Designing a nanobody against a uracil-DNA glycosylase-like protein

The surface covered by this nanobody was a patch of loops around a short helical stretch, with aromatic side chains lying beside acidic ones. It belonged to a uracil-DNA glycosylase-like domain-containing protein from Bacteroidota. All structures and all effects of sequence changes were computed predictions, not measurements.

Target sequence: MNRITLKPFVRENLDILFVGLNPAVISNQKGHYFSVKQSFWNQLYKSGLILKEVDKEYADECIFGDTVFNINQRNFGITDLVTNIANSNSTEVTPTINDCIQLERTILEYKPKVAIILHSKVLKIFIHKHLGLKKKYFSNCGNMGQLLRNSDTTFFNIAFPHGNAIPDAAKIERYKEVKEFILK

Starting nanobody: EVQLVESGGGVVQPGGSLRLSCAASGFTFSKYAMYWYRQAAGIERELIAYIFPGGLTNYVDSVKGRFTISRDNSENTMYLQMNSLRAEDTGLYYCARREDLRGASPRKPSAMDHWGQGTLVTVSS

Backbone model:
């Protein structure tokens, strides 16, 4: 399964693992996460999770590929639920059972302190359906607690950076909550 | 075949200045973070400064305010402007390209997959 998509930034000792649905077409063509719009990076900066404004074109290298611009040099990474398909329209992205198994494996193996679910379809398919949870979590709900057996990872849901009705300020506030959580 | 070629080293008096260049070929230079290291006799290579593809820079404390790293992506070249040079700046200066791996520590020599041959800087007297 060697399709051209973005390589994840995943390693041991992550403070935050960001989890998206899948790469957008243009981001995948550029080879960089969140390289089309500035909104994600601005939200991280305004929350204080990152210490500098970073240009979207190469920001993932600075923020996920290094720690020097992250609050207290904390370790941030990123992956997607669907890693083998680039598509800008989420209604056309159908995660498989294997996608969910691999994401769960990644979280169990690398044990990030926090996993941030960035997309409502990931919330629906991975959190509600795959993990089999009775509780329904709503978009941008923030702290969802520890959701995996055998894992201390705390899950947060923060709304996707753009393309929805949730204001920037509400997303920034959820990122501040994550910041307070990892710094404690 | 990735190649990195340093130039601009030489002998200079304390307080003087030098400008080093690292000419790159064999890869898409604009997509890589680039690094300057130096090595004094009998000491391990030490990080000096680095520059991300988007132009953000970082420096070790001992060179902050004296050294400036820059890049010209149209010329596939990275630069190190060294001012107010001191005797302890003497050494062999290397440019390096960061490995395109997303699990390695970005600040250790082991994270670099290609090195130049080095250019000697001697601050004498």
């Amino acid at each position: 399964m060697n399709r051209i998509t973005l390589k994840p930034f995943v390693r041991e000792n992550l403070d935050i693992l960001f989890v998206g649905l899948n790469p957008a077409v243009i981001s995948n063509q550029k080879g960089h996460y969140f390289s089309v719009k500035q909104s994600f990076w601005n939200q991280l900066y305004k929350s204080g999770l990152i210490l500098k404004e970073v240009d979207k074109e190469y920001a993932d290298e600075c923020i996920f590929g290094d720690t020097v611009f992250n609050i207290n040099q904390r370790n941030f990474g990123i992956t997607d639920l669907v890693t083998n398909i680039a598509n800008s329209n989420s209604t056309e992205v159908t995660p498989t059972i294997n996608d969910c198994i691999q994401l769960e494996r990644t979280i169990l193996e690398y044990k990030p302190k926090v996993a941030i679910i960035l997309h409502s379809k990931v919330l629906k398919i991975f959190i509600h359906k795959h993990l089999g949870l009775k509780k329904k979590y709503f978009s941008n709900c923030g702290n969802m607690g520890q959701l995996l057996r055998n894992s201390d990872t705390t899950f947060f849901n923060i709304a996707f950076p753009h393309g929805n009705a949730i204001p920037d300020a509400a997303k920034i506030e959820r990122y501040k909550e994550v910041k307070e959580f990892i710094l404690k | 075949e990735v190649q990195l070629v340093e130039s601009g080293g030489g002998v200079v008096q304390p307080g003087g200045s030098l400008r080093l260049s690292c000419a790159a070929s064999g890869f898409t230079f604009s997509k890589y973070a680039m690094y300057w290291y130096r090595q004094a006799a009998g000491i391990e290579r030490e990080l000096i400064a680095y520059i991300f593809p988007g132009g953000l820079t970082n420096y070790v404390d001992s060179v902050k305010g004296r050294f400036t790293i820059s890049r010209d992506n149209s010329e596939n070249t990275m630069y190190l402007q060294m001012n107010s040079l001191r005797a302890e700046d003497t050494g062999l200066y290397y440019c390096a390209r960061r490995e395109d791996l997303r699990g390695a520590s970005p600040r250790k020599p082991s994270a670099m997959d290609h090195w130049g041959q080095g250019t000697l800087v001697t601050v004498s007297s």

Residues are numbered sequentially along each chain, without an antibody numbering scheme.

Two of the binder's loops formed the starting interface. In CDR2, Tyr50 hydrogen-bonded to target Asp66, while Phe52 lay against target Glu61, Cys62, Asp66 and Phe69. Pro53 met target Tyr58, and Leu56 met target Val54 and Phe69. In CDR3, Arg98 hydrogen-bonded to the backbone of target Gly65, Pro106 rested on target Asp66, and Arg102 reached both target Glu61 and a loop near the target's N terminus. This design was the first lead.

In round 1, G54Y with R98N was predicted to weaken binding greatly. Binder Gly54, in CDR2, had only grazed target Tyr58, and tyrosine added a bulky ring there. Asparagine was probably too short to reproduce the bond from Arg98 to target Gly65. The variant could not be placed reliably on the target, so either change might have been responsible.

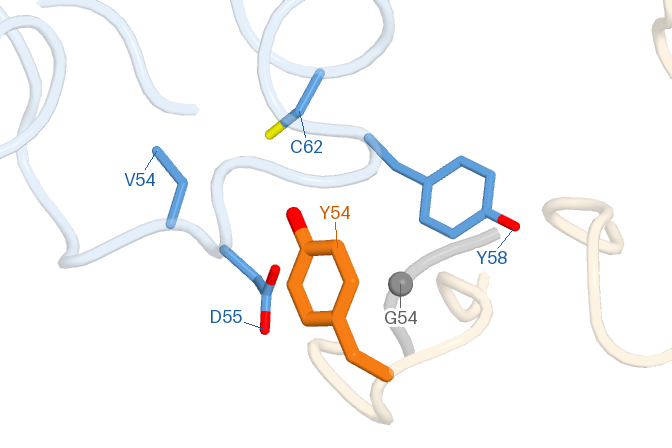
G54Y is shown near target Val54, Tyr58 and Cys62, with the old side chain gray, the new one orange and target residues blue. These views use one predicted model apiece and draw its polar contacts as dashes; the text counts only contacts that most of the models share.

Round 2 combined F52W and R102Y and gave a much poorer predicted binder. Binder Arg102 had formed a salt bridge with target Glu61, leaned on Lys7 and Phe9, hydrogen-bonded to the Lys7 backbone and used its own backbone to bond to target Arg11. Tyrosine removed its charge, while tryptophan may have crowded the site of binder Phe52. No dependable complex emerged to distinguish these effects.

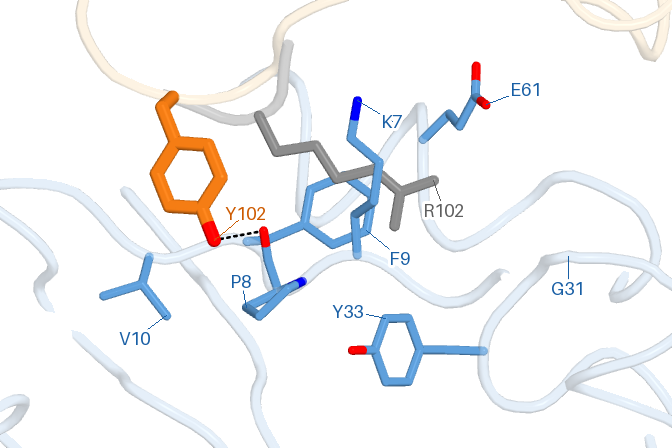
R102Y is shown with target Lys7, Phe9 and Glu61.

N58W and R102D, in round 3, sharply weakened predicted binding. Binder Asn58, in CDR2, had made only glancing contact with target Val68. Aspartate at binder position 102 put a negative charge where arginine had paired with target Glu61, making repulsion plausible, although the new arrangement was uncertain and the tryptophan could also have contributed.

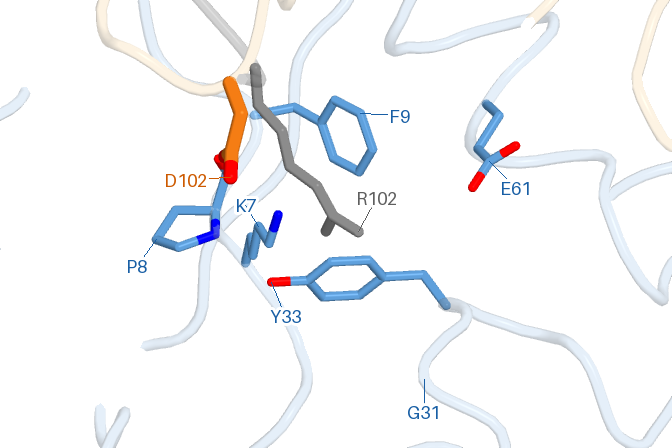
R102D appears beside target Lys7, Phe9 and Glu61.

Round 4 paired R98K with R102Y and was predicted to weaken binding. Lysine kept the charge of binder Arg98 but lacked its flat guanidinium group, which may have suited the backbone of target Gly65. Tyrosine again could not form the salt bridge to target Glu61. The variant's own contacts remained unresolved.

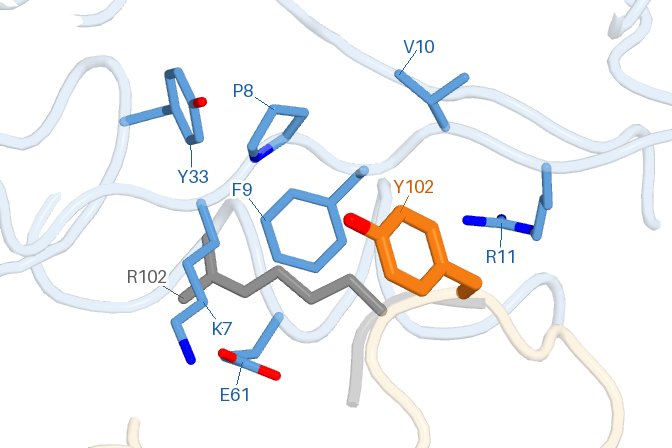
R102Y is drawn among target Lys7, Phe9, Arg11 and Glu61.

With F52I and G103A, round 5 produced a far poorer predicted binder. Isoleucine replaced the flat ring lying between target Cys62 and Phe69 with a smaller, branched group. Binder Gly103 had merely brushed target Arg11, but alanine could have restricted how CDR3 bent. Without a trustworthy placement, both explanations remained tentative.

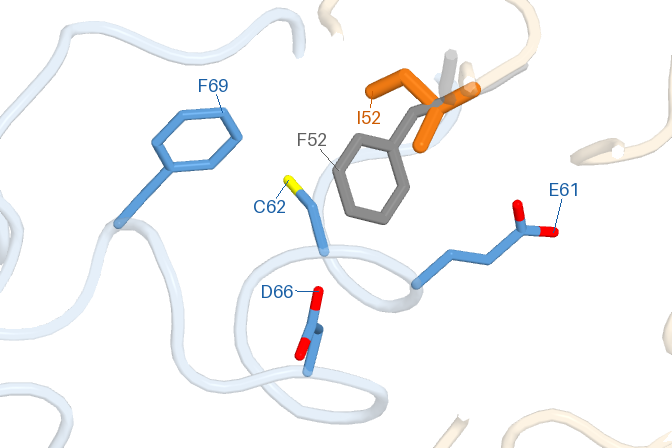
F52I is shown against target Glu61, Cys62, Asp66 and Phe69.

In round 6, D100N and P106T left predicted binding about the same. Binder Asp100 had sat near the similarly charged target Glu61, whereas the neutral asparagine made no lasting contact. Thr106 exchanged the proline's packing against target Asp66 for a hydrogen bond. Both looked chemically helpful, so the contacts did not explain the absence of a gain. Neither change was kept.

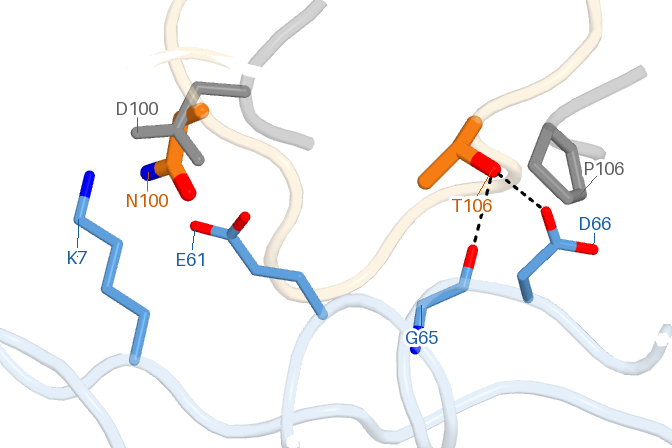
P106T and D100N are shown with target Lys7, Glu61, Gly65 and Asp66.

Round 7 introduced G103R and R107F, which were predicted to weaken binding. Both CDR3 positions had been peripheral, with Gly103 skimming target Arg11 and Arg107 skimming target Asp66 and Val68. Adding positive charge near an arginine while removing it near an aspartate may have been unfavorable, but the modelled complex was too uncertain to confirm this.

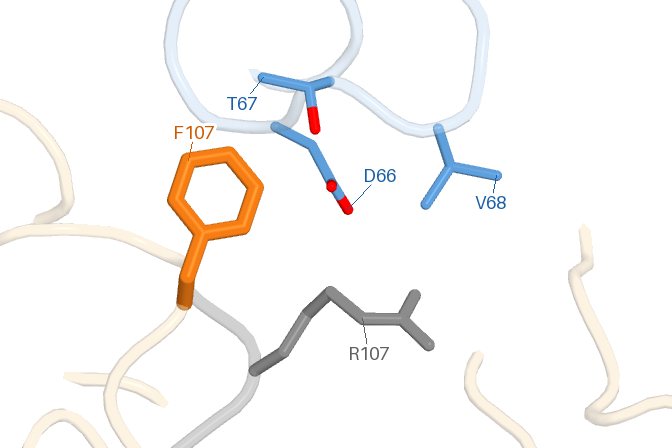
R107F appears with target Asp66, Thr67 and Val68.

P106T and P109A made no appreciable difference to predicted binding in round 8. This time binder Thr106 held no consistent contact with the target, so its earlier hydrogen bond to target Asp66 seemed fragile. CDR3 position 109 had no regular partner as either proline or alanine. The starting design remained the current lead.

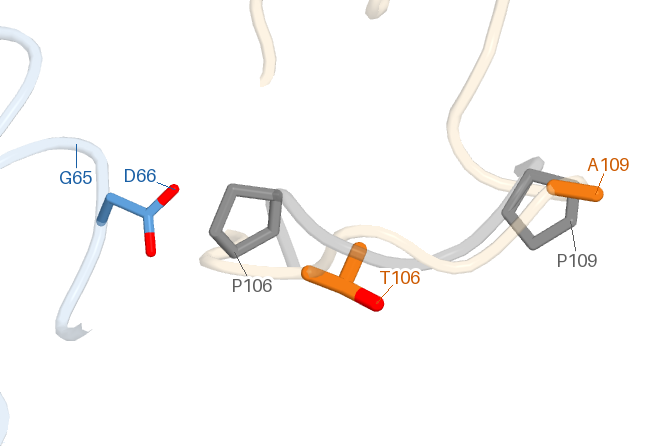
P106T and P109A are drawn with target Gly65 and Asp66.

Round 9, with P53L and R98T, yielded a poorer predicted binder. Leucine replaced the compact, rigid proline that had lain against target Tyr58, and threonine probably lacked arginine's reach toward target Gly65. The binder found no well-defined position, and the effects could not be separated.

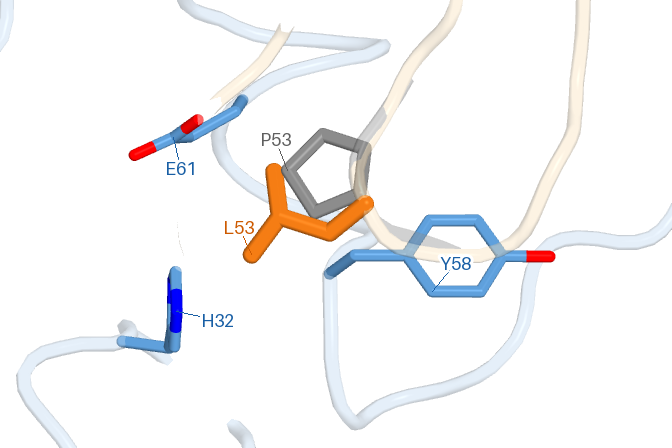
P53L is shown near target His32, Tyr58 and Glu61.

In round 10, L101P with R102Y was predicted to strengthen binding. Binder Leu101 had made no stable contact, but Pro101 settled against target Phe9 and Glu61. Tyr102 lay against target Lys7 and Phe9, giving up the arginine's salt bridge and hydrogen bonds, and binder Tyr50 gained packing against target Asp66. Because R102Y had appeared in poorer variants earlier, its partner change evidently mattered. Proline may have shaped CDR3 to present both rings to the target, or the earlier partners may simply have been harmful. This variant became the current lead.

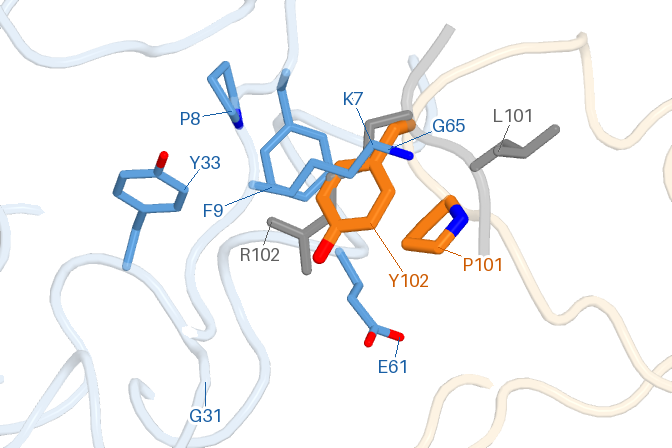
R102Y and L101P are shown with target Lys7, Phe9 and Glu61.

Round 11 applied P53F and Y102R to that lead and weakened predicted binding. The restored arginine regained its bond to the backbone of target Lys7, though not its salt bridge. Binder Phe53 touched target Glu57 as well as Tyr58, but the neighboring binder Phe52 lost contact with target Asp66. The larger ring may have shifted CDR2, or tyrosine may have suited the new CDR3 better.

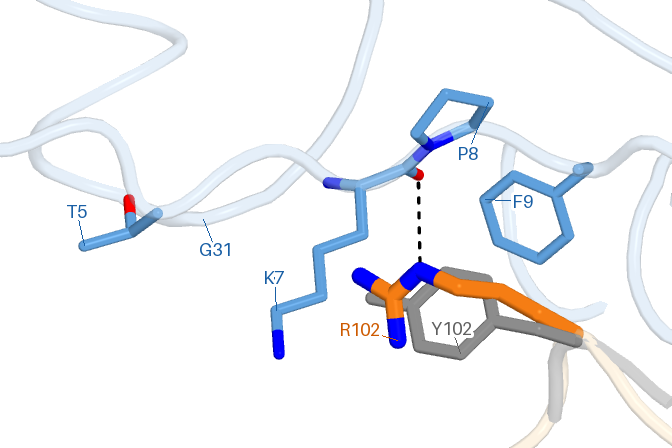
Y102R appears beside target Lys7, Pro8 and Phe9.

Y32G and P101F, in round 12, gave a much poorer predicted binder. Phe101 kept the proline's partners and added target Gly65, but binder Tyr102 left target Lys7 and Phe9 for Pro8. In CDR1, Tyr32 had lacked a consistent partner; glycine now grazed target Glu61, and the backbones of binder Lys31 and Ala33 bonded to target His32 and Glu61, respectively. These additions apparently did not compensate for the rearrangement, which either change could have caused.

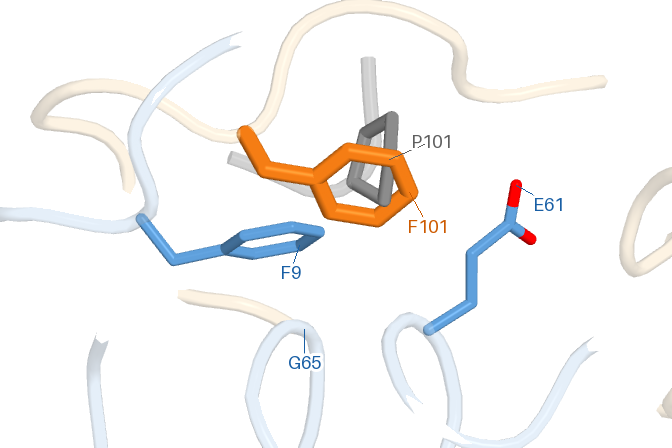
P101F is drawn against target Phe9, Glu61 and Gly65.

Round 13 brought P101G and Y102F, and predicted binding weakened markedly. Gly101 lost the proline's packing and only brushed target Lys7, while Phe102 kept target Phe9 but traded Lys7 for Gly65. Binder Arg98 gained a salt bridge with target Glu61, yet Tyr50 lost its packing against target Asp66. A looser CDR3 was one plausible cause, and the missing tyrosine hydroxyl another.

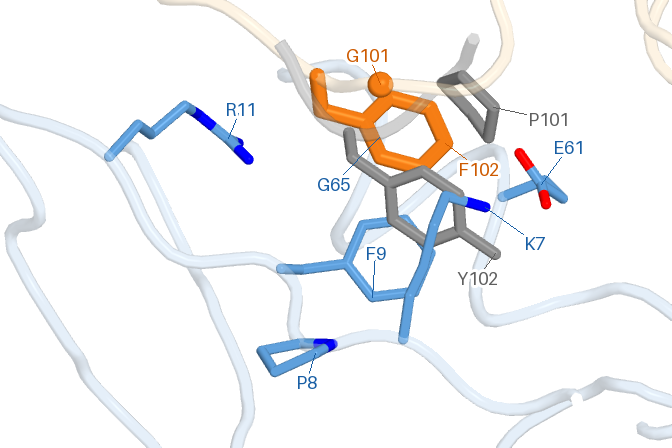
Y102F and P101G are shown with target Lys7, Phe9, Glu61 and Gly65.

In round 14, R98N and P101A were predicted to weaken binding severely. Both shortened a contacting side chain, putting at risk the bond to target Gly65 and the packing against target Phe9 and Glu61. No reliable binding arrangement was found, and the round 10 design stayed the current lead.

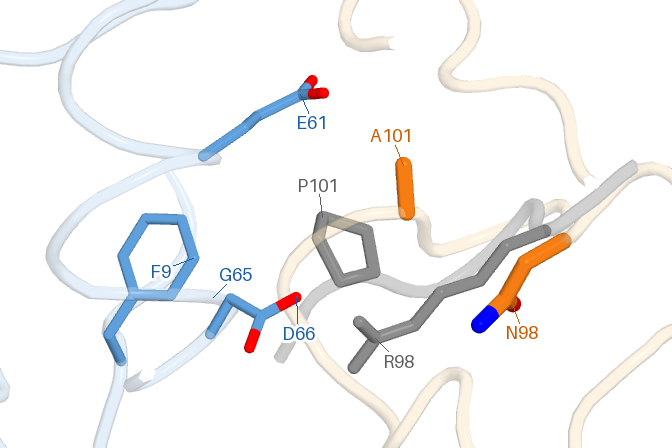
P101A and R98N are laid onto the earlier design's pose beside target Phe9, Glu61, Gly65 and Asp66.

N58Y and S105N made a better predicted binder in round 15. Binder Asn58 had by now come to rest against target Val68, and tyrosine kept that partner, perhaps offering the nonpolar valine a broader surface. CDR3 position 105 had no persistent contact before or after, although an effect on loop shape could not be excluded. Both changes were carried forward.

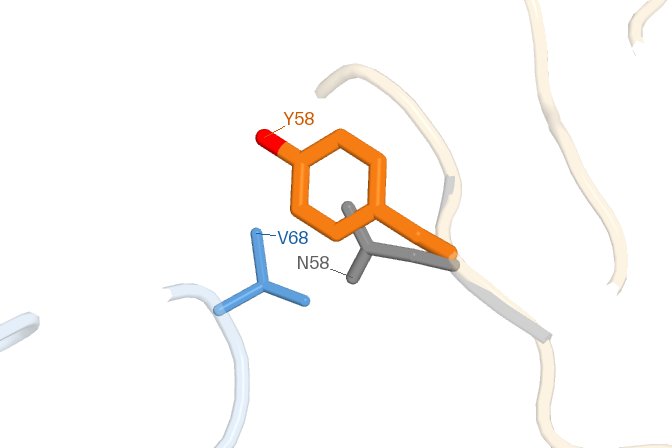
N58Y is shown beside target Val68.

Round 16 combined P53W with R107Y and greatly weakened predicted binding. In the current lead, binder Arg107 formed a salt bridge with target Asp66 and lay along Val68. Tyrosine could not supply that charge, and tryptophan may have been too large for the proline's place against target Tyr58. The variant could not be positioned with confidence and was not kept.

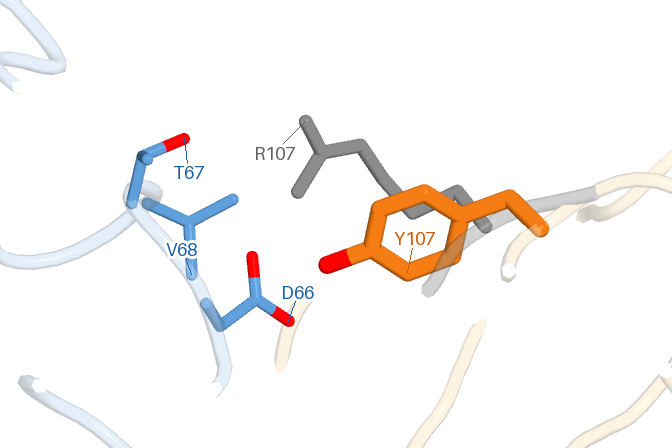
R107Y is laid onto the earlier design's pose near target Asp66, Thr67 and Val68.

In round 17, F29I and E99K were predicted to strengthen binding. Neither binder position 29, in CDR1, nor 99, in CDR3, held a lasting target contact before or after, and binder Leu56 lost its contact with target Val54. The contacts therefore did not explain the gain. Altered loop support or a more positive charge facing an acidic patch might have contributed. Both changes were kept.

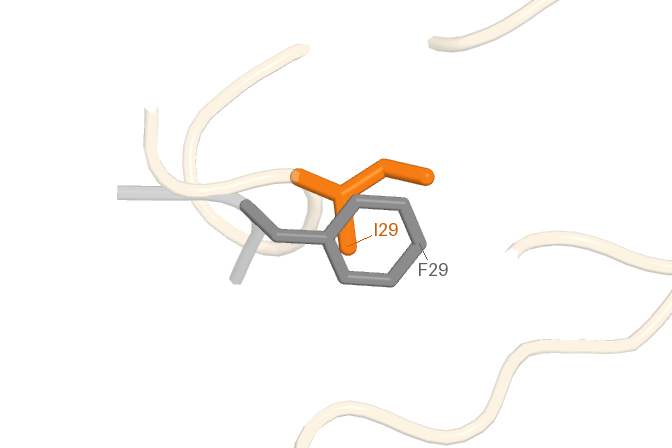
F29I is shown with no target residue close enough to be drawn.

The round 17 design was the best overall and a far better predicted binder than the start, with a confidently modelled interface. It carried F29I, N58Y, E99K, L101P, R102Y and S105N.

Final nanobody: EVQLVESGGGVVQPGGSLRLSCAASGFTISKYAMYWYRQAAGIERELIAYIFPGGLTYYVDSVKGRFTISRDNSENTMYLQMNSLRAEDTGLYYCARRKDPYGANPRKPSAMDHWGQGTLVTVSS

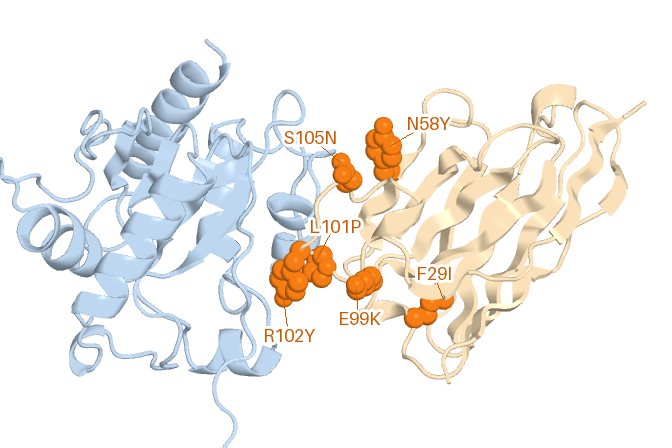
The whole final complex is shown with the target pale blue, the binder pale orange and side chains differing from the start as orange spheres.

For this target, the predictions favored rings against the exposed nonpolar surface, supported by polar contacts around target Gly65 and Asp66. In binder CDR2, that meant Tyr50 bonding to target Asp66, Phe52 spanning target Cys62, Asp66, Val68 and Phe69, and a compact Pro53 against target Tyr58. Binder Leu56 covered target Phe69, and binder Tyr58 covered target Val68. Tyr50 and Leu56 were never varied, so their importance rested on contacts alone.

In CDR3, the predictions favored a rigid Pro101 together with an aromatic Tyr102 around target Phe9. They also favored keeping long, positive side chains, with Arg98 reaching the backbone of target Gly65 and Arg107 pairing with target Asp66 while hydrogen-bonding to Thr67. Position 106 tolerated threonine.

The predictions disfavored variants that replaced binder Phe52, Arg98, Pro101 or Arg107, enlarged positions 53, 54 or 103, or put an acid at 102. Since every round changed two residues, these preferences applied most securely to the combinations tried.